The surface this binder covers is mostly loop, with a little strand, and it is chemically mixed: a cluster of acidic residues, two arginines, and a patch of very small side chains. It belongs to a cupin type-2 domain-containing protein from unclassified Bosea, and the binder is an antibody Fv, a VH paired with a VL. Everything said here about structure or binding is computed, not measured.

The target sequence: MRVIQPNSELEKWREGVLTSMRISAVVGSHQLCIFEQLCQPGLGAPMHAHTVEEILEVVEGQAEIRIEDEVMSVLPNQSVIVPAGSRHGFTNSGAGTLKVRATLASPVFEASYDDSEEVKRRYSPDAPP
The starting design, VH then VL: VH: EVQLVESGGGLVQPGGSLRLSCAASGFTFSDYNIHWVRQAPGKGLEWVAVIYLANGNTAYADSVKGRFTISADTSKNTAYLQMNSLRAEDTAVYYCARNSKPLTSRLAYWGQGTLVTVSS VL: DIQMTQSPSSLSASVGDRVTITCRASQDIRNELAWYQQKPGKAPKLLIYSASKLRSGVPSRFSGSGSGTDFTLTISSLQPEDFATYYCQQWFSKPYTFGQGTKVEIK

Here is the predicted structure of the unmutated complex.
Amino acid sequence: MRVIQPNSELEKWREGVLTSMRISAVVGSHQLCIFEQLCQPGLGAPMHAHTVEEILEVVEGQAEIRIEDEVMSVLPNQSVIVPAGSRHGFTNSGAGTLKVRATLASPVFEASYDDSEEVKRRYSPDAPP
Amino acid sequence: EVQLVESGGGLVQPGGSLRLSCAASGFTFSDYNIHWVRQAPGKGLEWVAVIYLANGNTAYADSVKGRFTISADTSKNTAYLQMNSLRAEDTAVYYCARNSKPLTSRLAYWGQGTLVTVSS
Amino acid sequence: DIQMTQSPSSLSASVGDRVTITCRASQDIRNELAWYQQKPGKAPKLLIYSASKLRSGVPSRFSGSGSGTDFTLTISSLQPEDFATYYCQQWFSKPYTFGQGTKVEIK
Repeated sequence: MRVIQPNSELEKWREGVLTSMRISAVVGSHQLCIFEQLCQPGLGAPMHAHTVEEILEVVEGQAEIRIEDEVMSVLPNQSVIVPAGSRHGFTNSGAGTLKVRATLASPVFEASYDDSEEVKRRYSPDAPP
Repeated sequence: EVQLVESGGGLVQPGGSLRLSCAASGFTFSDYNIHWVRQAPGKGLEWVAVIYLANGNTAYADSVKGRFTISADTSKNTAYLQMNSLRAEDTAVYYCARNSKPLTSRLAYWGQGTLVTVSS
Repeated sequence: DIQMTQSPSSLSASVGDRVTITCRASQDIRNELAWYQQKPGKAPKLLIYSASKLRSGVPSRFSGSGSGTDFTLTISSLQPEDFATYYCQQWFSKPYTFGQGTKVEIK
């Protein structure tokens, strides 16, 4: 059994959004990845989709989360299941920092953002930095 | 090269049934959504249905809900539109279309269309 | 359902003209709008996504703008190959409705 130590480094994912990859193929996961994002008020993730299921948990703060046609306010200790292939996004709807934890049913991060023609990939052993 | 080829159109009487096929090639089929869009002669485009190949979820326009069923056979890289209880207003060219990148909100690839005529 | 209303329904223009087509949504759709071009007997061709993003390979004379309920497609200098019917489509909620189309004809 190997204990995975927390990575203290944060990646600037986009303006006002910092990401910490917790578990991925880089540390030996074969089926899942888990990451956390810190989002400033009004910021978050624009609409995008994954080819795999995602669980989004609000750890701290308040999020407005959209999955397809539905929009819900999500509070700490609440989670949503984003079906594979469903367009979704979220914003920090609170006054402080939003912390979300995401689990993907893939050992790497891949996302197709509505505002880009490129697939975003991270934490793949074969992907460039 | 991405290709989508529709087939199965034809003449059918009101109340009849028809199944359209959309044969896909040149991409990883299960990573994308397949949409059906129709265009009545001389009219505009109307979105009909979608299947999310990653999870099997479907959705329909109100005008066809309960009468049309979208499905897919991933082993054949083919999507289908089963059309039941056909009406004269269902007469149209039917296109299948695919999103630009996996699961994105735009239709970048279209087939050539197949004509369905519903007439006595 | 979200209604998409295009204006004008048709227009006549000459090569070199600036052409503006508008699309209005019956509710706020943020930036979730695509524009398509269709020529007679052909399938539609994607031009613009996310209201203002040009699809790769589409000429830069095409541009899109707007957010919320009001959107505009602009062709800065009309070319012979641009005579076609143009459609907007919203991606905010199902059904993903199209506008009724705008026919751009040679004058």

Residues are numbered sequentially along each chain. On the target, Arg66, Ser112 and Tyr113 lie in strands. The loops supply the acids Glu68, Asp69, Asp114, Asp115, Glu117 and Glu118, along with Arg87 and the small residues Ala49, Thr51, Ala84 and Gly85. The starting design is the first running best, and each mutant is judged against the running best of its moment.

Take a double mutant first: L103Y in CDR-H3 of VH, with K94D in CDR-L3 of VL. Does the pair favour binding or disfavour it?

Result: It is predicted to disfavour it, strongly, so the running best stays. VH Leu103 rests against target Ala49, Thr51 and Gly85, while VL Lys94 forms salt bridges with target Glu68 and Asp69. The mutant's pose is too uncertain to read new contacts from. One likely reason is charge, since Asp94 would face two acids, but the pair doesn't show which mutation does the damage.

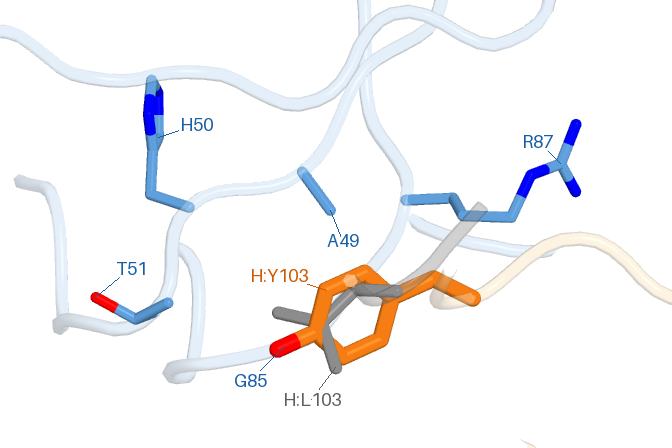
VH L103Y beside target Ala49, His50, Thr51, Gly85 and Arg87, with the old side chain in gray, the new one in orange and the target's residues in blue. In every panel, a dashed line is a polar contact in that particular model; the discussion ignores those that don't recur across predictions.

Now a single mutation in CDR-H3 of VH, R106I. In the computational model, does it tighten or loosen the complex with the target?

Result: It loosens the modelled complex by a wide margin, and the mutation is dropped. The side chain of VH Arg106 hydrogen-bonds to the target's backbone at Asp114 and Ser116. Isoleucine has no polar group to make such bonds, which probably explains much of the loss, although the mutant's own pose can't be trusted in detail.

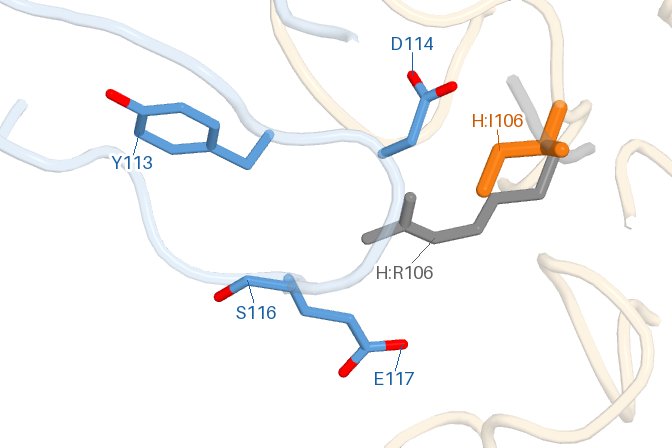
VH R106I beside target Tyr113, Asp114, Ser116 and Glu117.

In CDR-H2 of VH, consider Y52P. Does swapping this aromatic residue for proline weaken or strengthen binding to the target?

Result: Neither, by prediction; it's steady, and the running best is kept. That is surprising, because VH Tyr52 hydrogen-bonds to target Glu68 and sits against Glu68 and Gly85, whereas Pro52 holds no lasting contact. VL Lys94 also loses its salt bridge with Glu68. The contacts don't explain why so much can go at so little predicted cost.

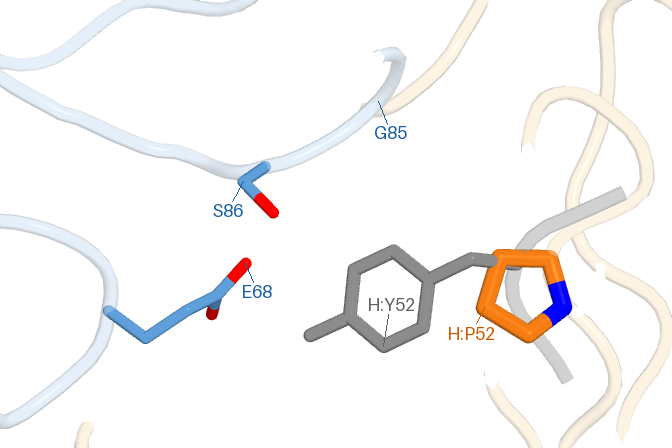
VH Y52P beside target Glu68, Gly85 and Ser86.

Move to CDR-L2 of VL and the mutation S50R. Tell me plainly: does it help or harm the binder's binding?

Result: It harms it badly, according to the model, and is not carried forward. The side chain of VL Ser50 hydrogen-bonds to the backbone of target Asp114. Arginine's positive charge ought to suit an acidic neighbourhood, so its far greater size is the likelier problem. With no dependable pose for the mutant, that remains an inference.

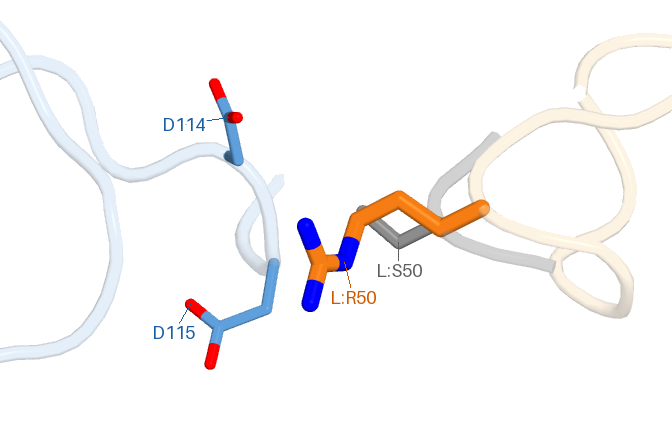
VL S50R beside target Asp114 and Asp115.

Also in CDR-L2 of VL is S56G. I only have budget for variants that improve binding. Does this one qualify?

Result: It doesn't; predicted binding is flat, and the running best stands. The backbone of VL Ser56 hydrogen-bonds to target Glu117, and with glycine that contact is no longer steady. Elsewhere, VH Ser100 gains a hydrogen bond to Glu117 and VH Arg106 gains a salt bridge with it. These new polar contacts may make up for the lost one.

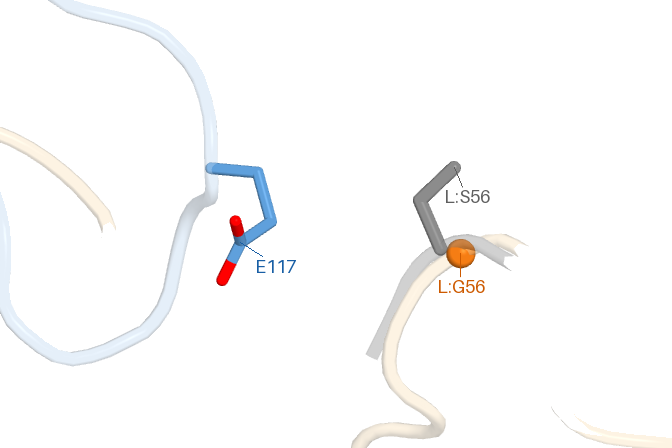
VL S56G beside target Glu117.

What about N33E, in CDR-H1 of VH? Does it favour binding or disfavour it?

Result: The prediction is that it disfavours it, and heavily, so Asn33 stays. Yet VH Asn33 has no steady contact with the target to lose, and the model is unsure where Glu33 ends up. The mutation adds a negative charge, but the contacts don't say why that should cost so much.

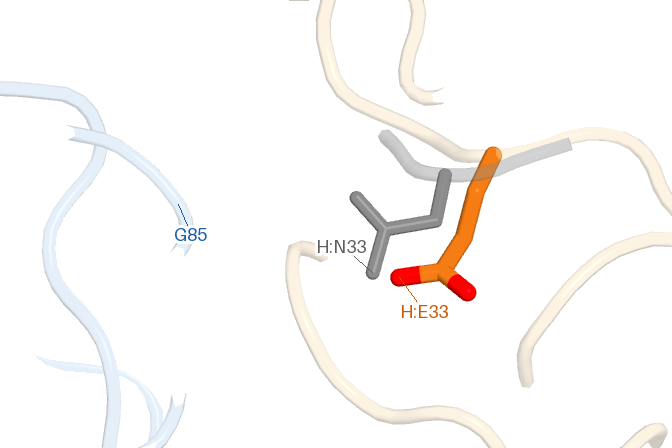
VH N33E beside target Gly85.

Another double mutant joins S105E in CDR-H3 of VH to F92I in CDR-L3 of VL. In the computational model, does the pair tighten or loosen the complex?

Result: It loosens the modelled complex greatly, and neither mutation is kept. VH Ser105 touches target Arg87 and hydrogen-bonds to Asp114 through both backbone and side chain. VL Phe92 lies against target Arg66, to which its backbone also hydrogen-bonds. A glutamate at 105 would probably be repelled by Asp114, but the new pose is unreliable and the two effects can't be separated.

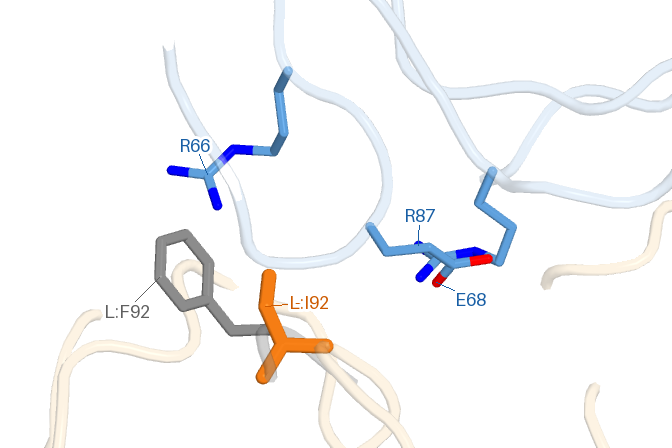
VL F92I beside target Arg66, Glu68 and Arg87.

Next come two threonines: N55T in CDR-H2 of VH and E32T in CDR-L1 of VL. Do they weaken or strengthen binding to the target?

Result: They weaken it, by a large predicted amount, and the running best is unchanged. The side chain of VH Asn55 hydrogen-bonds to the backbone of target Ala84. VL Glu32 makes salt bridges with target Arg66 and Arg87, though it also sits near the like-charged Asp114. Threonine carries no charge, so losing those salt bridges is a plausible cause. The share owed to N55T is unknown, and the mutant's contacts are unclear.

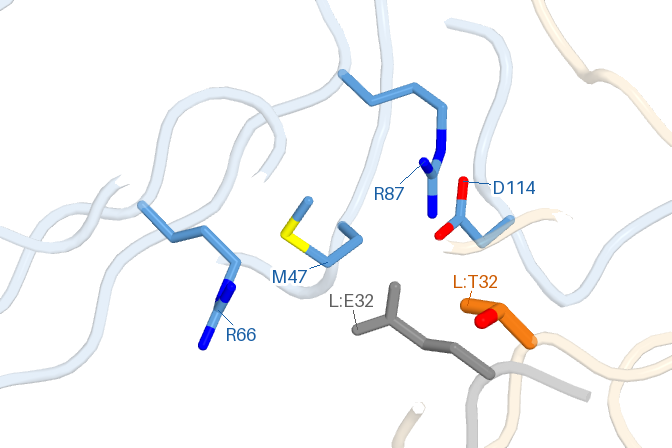
VL E32T beside target Met47, Arg66, Arg87 and Asp114.

Pair S100L in CDR-H3 of VH with R55K in CDR-L2 of VL. Tell me plainly whether this helps or harms the binder's binding.

Result: Neither, really, in the model's judgement, and the pair is not adopted. VH Ser100 only grazes target Glu117, while Leu100 settles against it; VL residue 55 grazes Glu117 before and after. VH Lys101 now meets Glu118, VH Leu103 meets His50, and VL Ser56 gains a hydrogen bond to Glu117. Against that, VH Ser105 loses its hydrogen bond to Asp114, and VH Arg106 loses the one to the backbone of Ser116. Gains and losses may simply offset.

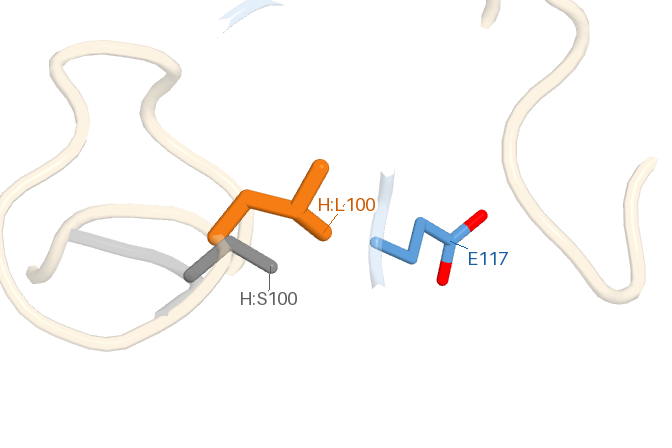
VH S100L beside target Glu117.

Suppose R55K in VL is made alone. With budget only for variants that improve binding, does it qualify?

Result: It qualifies; predicted binding goes up, and Lys55 enters the running best. The listed contact hardly differs, a light touch on target Glu117 either way, so the contacts don't explain the gain. The positive charge, at least, is retained beside an acid. Since the same mutation together with S100L comes out flat, the leucine seems to cancel the benefit.

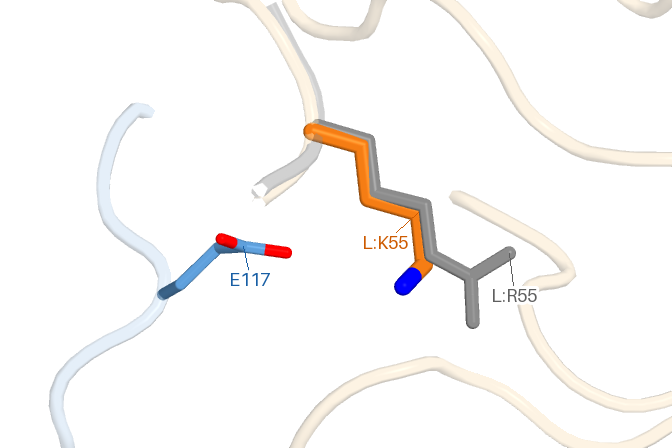
VL R55K beside target Glu117.

On this new background, combine Y52W in CDR-H2 of VH with S93A in CDR-L3 of VL. Does the pair favour binding or disfavour it?

Result: It favours it, by prediction, and both mutations join the running best. VH Trp52 keeps Tyr52's hydrogen bond to target Glu68 and its contact with that residue. VL Ala93 touches Asp69 more lightly than Ser93 does. VH Asn55 gains contact with Pro83, while VL Lys94 gives up its salt bridge with Glu68. Tryptophan's larger aromatic surface may help, but nothing here separates the two mutations.

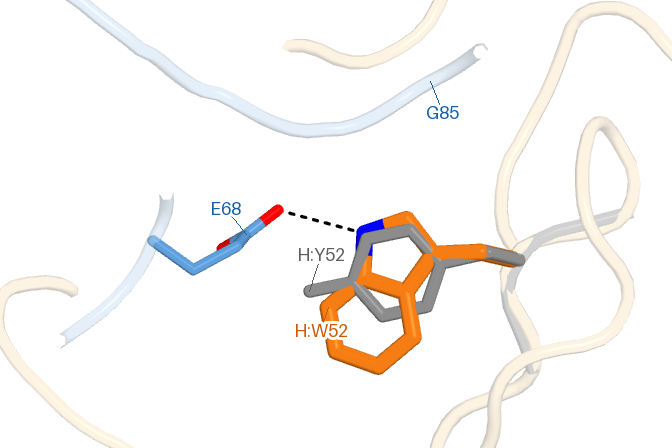
VH Y52W beside target Glu68 and Gly85.

Now T104S in CDR-H3 of VH, together with K94H in CDR-L3 of VL. In the computational model, is the complex tighter or looser?

Result: Much looser, the model says, so both are rejected. VH Thr104 leans on target Ser112, and Ser104 loses that contact. VL Lys94 has a salt bridge and a backbone hydrogen bond to Asp69; His94 still hydrogen-bonds to Asp69 and lies against it, but without the salt bridge. VH Lys101 even gains contacts, with Ser116 and Glu118. The missing salt bridge is a reasonable suspect, though the two mutations remain entangled.

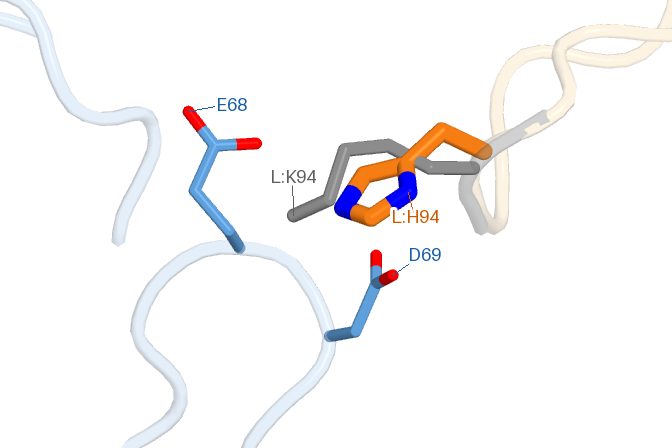
VL K94H beside target Glu68 and Asp69.

In CDR-L1 of VL, R30E reverses a charge. Arg30 sits close to the target's own Arg66, like facing like. Does the mutation weaken or strengthen binding to the target?

Result: It weakens it, and the predicted drop is large, so Arg30 stays. Glu30 makes only slight contact with Arg66, and VL Tyr49 loses a hydrogen bond to the backbone of Glu117. Removing the clash of like charges evidently isn't enough. In the starting design Arg30 also forms a salt bridge with target Glu64, so a glutamate may be repelled there, but the contacts don't fully account for the size of the loss.

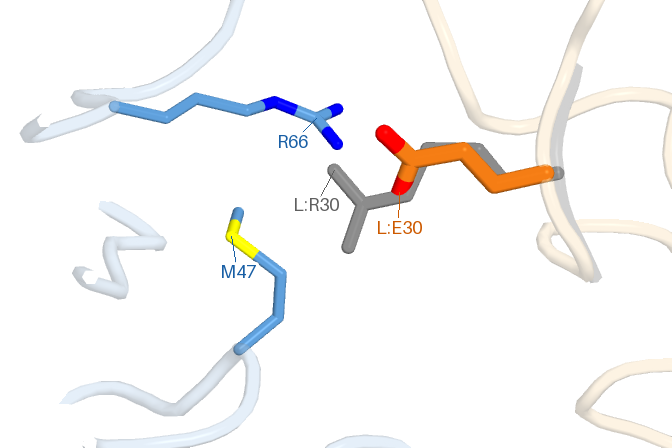
VL R30E beside target Met47 and Arg66.

Finally, return to CDR-H3 of VH with L103A. Tell me plainly: does it help or harm the binder's binding?

Result: It helps, the model predicts, and Ala103 becomes part of the running best. VH Leu103 touches target Ala49, Thr51 and Gly85; Ala103 keeps only Gly85, and the backbone of VH Pro102 loses its hydrogen bond to Ser112. Fewer contacts, yet better predicted binding. Perhaps a small side chain fits more easily against such small neighbours.

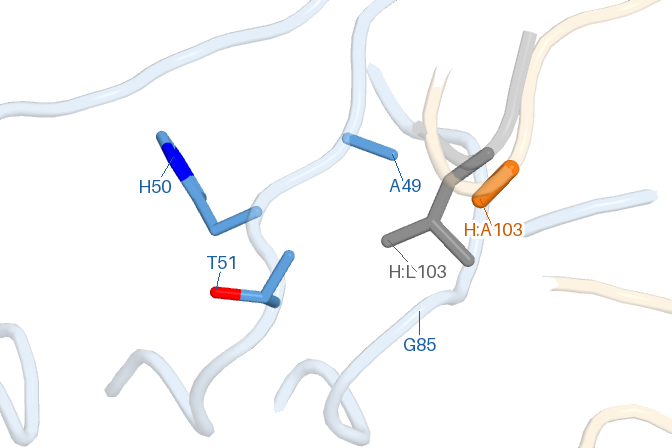
VH L103A beside target Ala49, His50, Thr51 and Gly85.

The overall best design therefore carries Y52W and L103A in VH, and R55K and S93A in VL. It is predicted to bind far better than the start, with a confidently modelled interface.

The final design, VH then VL: VH: EVQLVESGGGLVQPGGSLRLSCAASGFTFSDYNIHWVRQAPGKGLEWVAVIWLANGNTAYADSVKGRFTISADTSKNTAYLQMNSLRAEDTAVYYCARNSKPATSRLAYWGQGTLVTVSS VL: DIQMTQSPSSLSASVGDRVTITCRASQDIRNELAWYQQKPGKAPKLLIYSASKLKSGVPSRFSGSGSGTDFTLTISSLQPEDFATYYCQQWFAKPYTFGQGTKVEIK

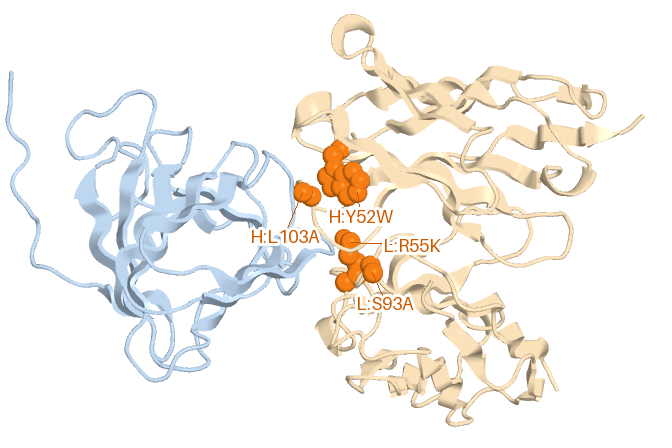
The whole final complex, with the target in pale blue, the binder in pale orange and the side chains that differ from the start as orange spheres.

So what does this target want from a binder? The predictions favor polar or charged side chains matched to its loops. In VH, keep Arg106 for the backbone at Asp114 and Ser116; isoleucine fails there on its own. In VL, keep Ser50 small beside Asp114, and keep Arg30 positive. Lysine suits VL 55, where the final model shows a salt bridge with Glu117. Lysine at VL 94 near Asp69 and glutamate at VL 32 near Arg66 and Arg87 also look valuable, though their replacements are tested only in pairs.

Against Gly85, the predictions favor a small residue at VH 103: alanine gains, while tyrosine appears only in a failing pair. VH 52 is forgiving, since proline is neutral and tryptophan belongs to a pair that gains. VL 56 tolerates glycine. What to avoid is glutamate at VH 33, leucine at VH 100, which seems to cancel a gain, and, more tentatively, new acids facing Asp69 or Asp114.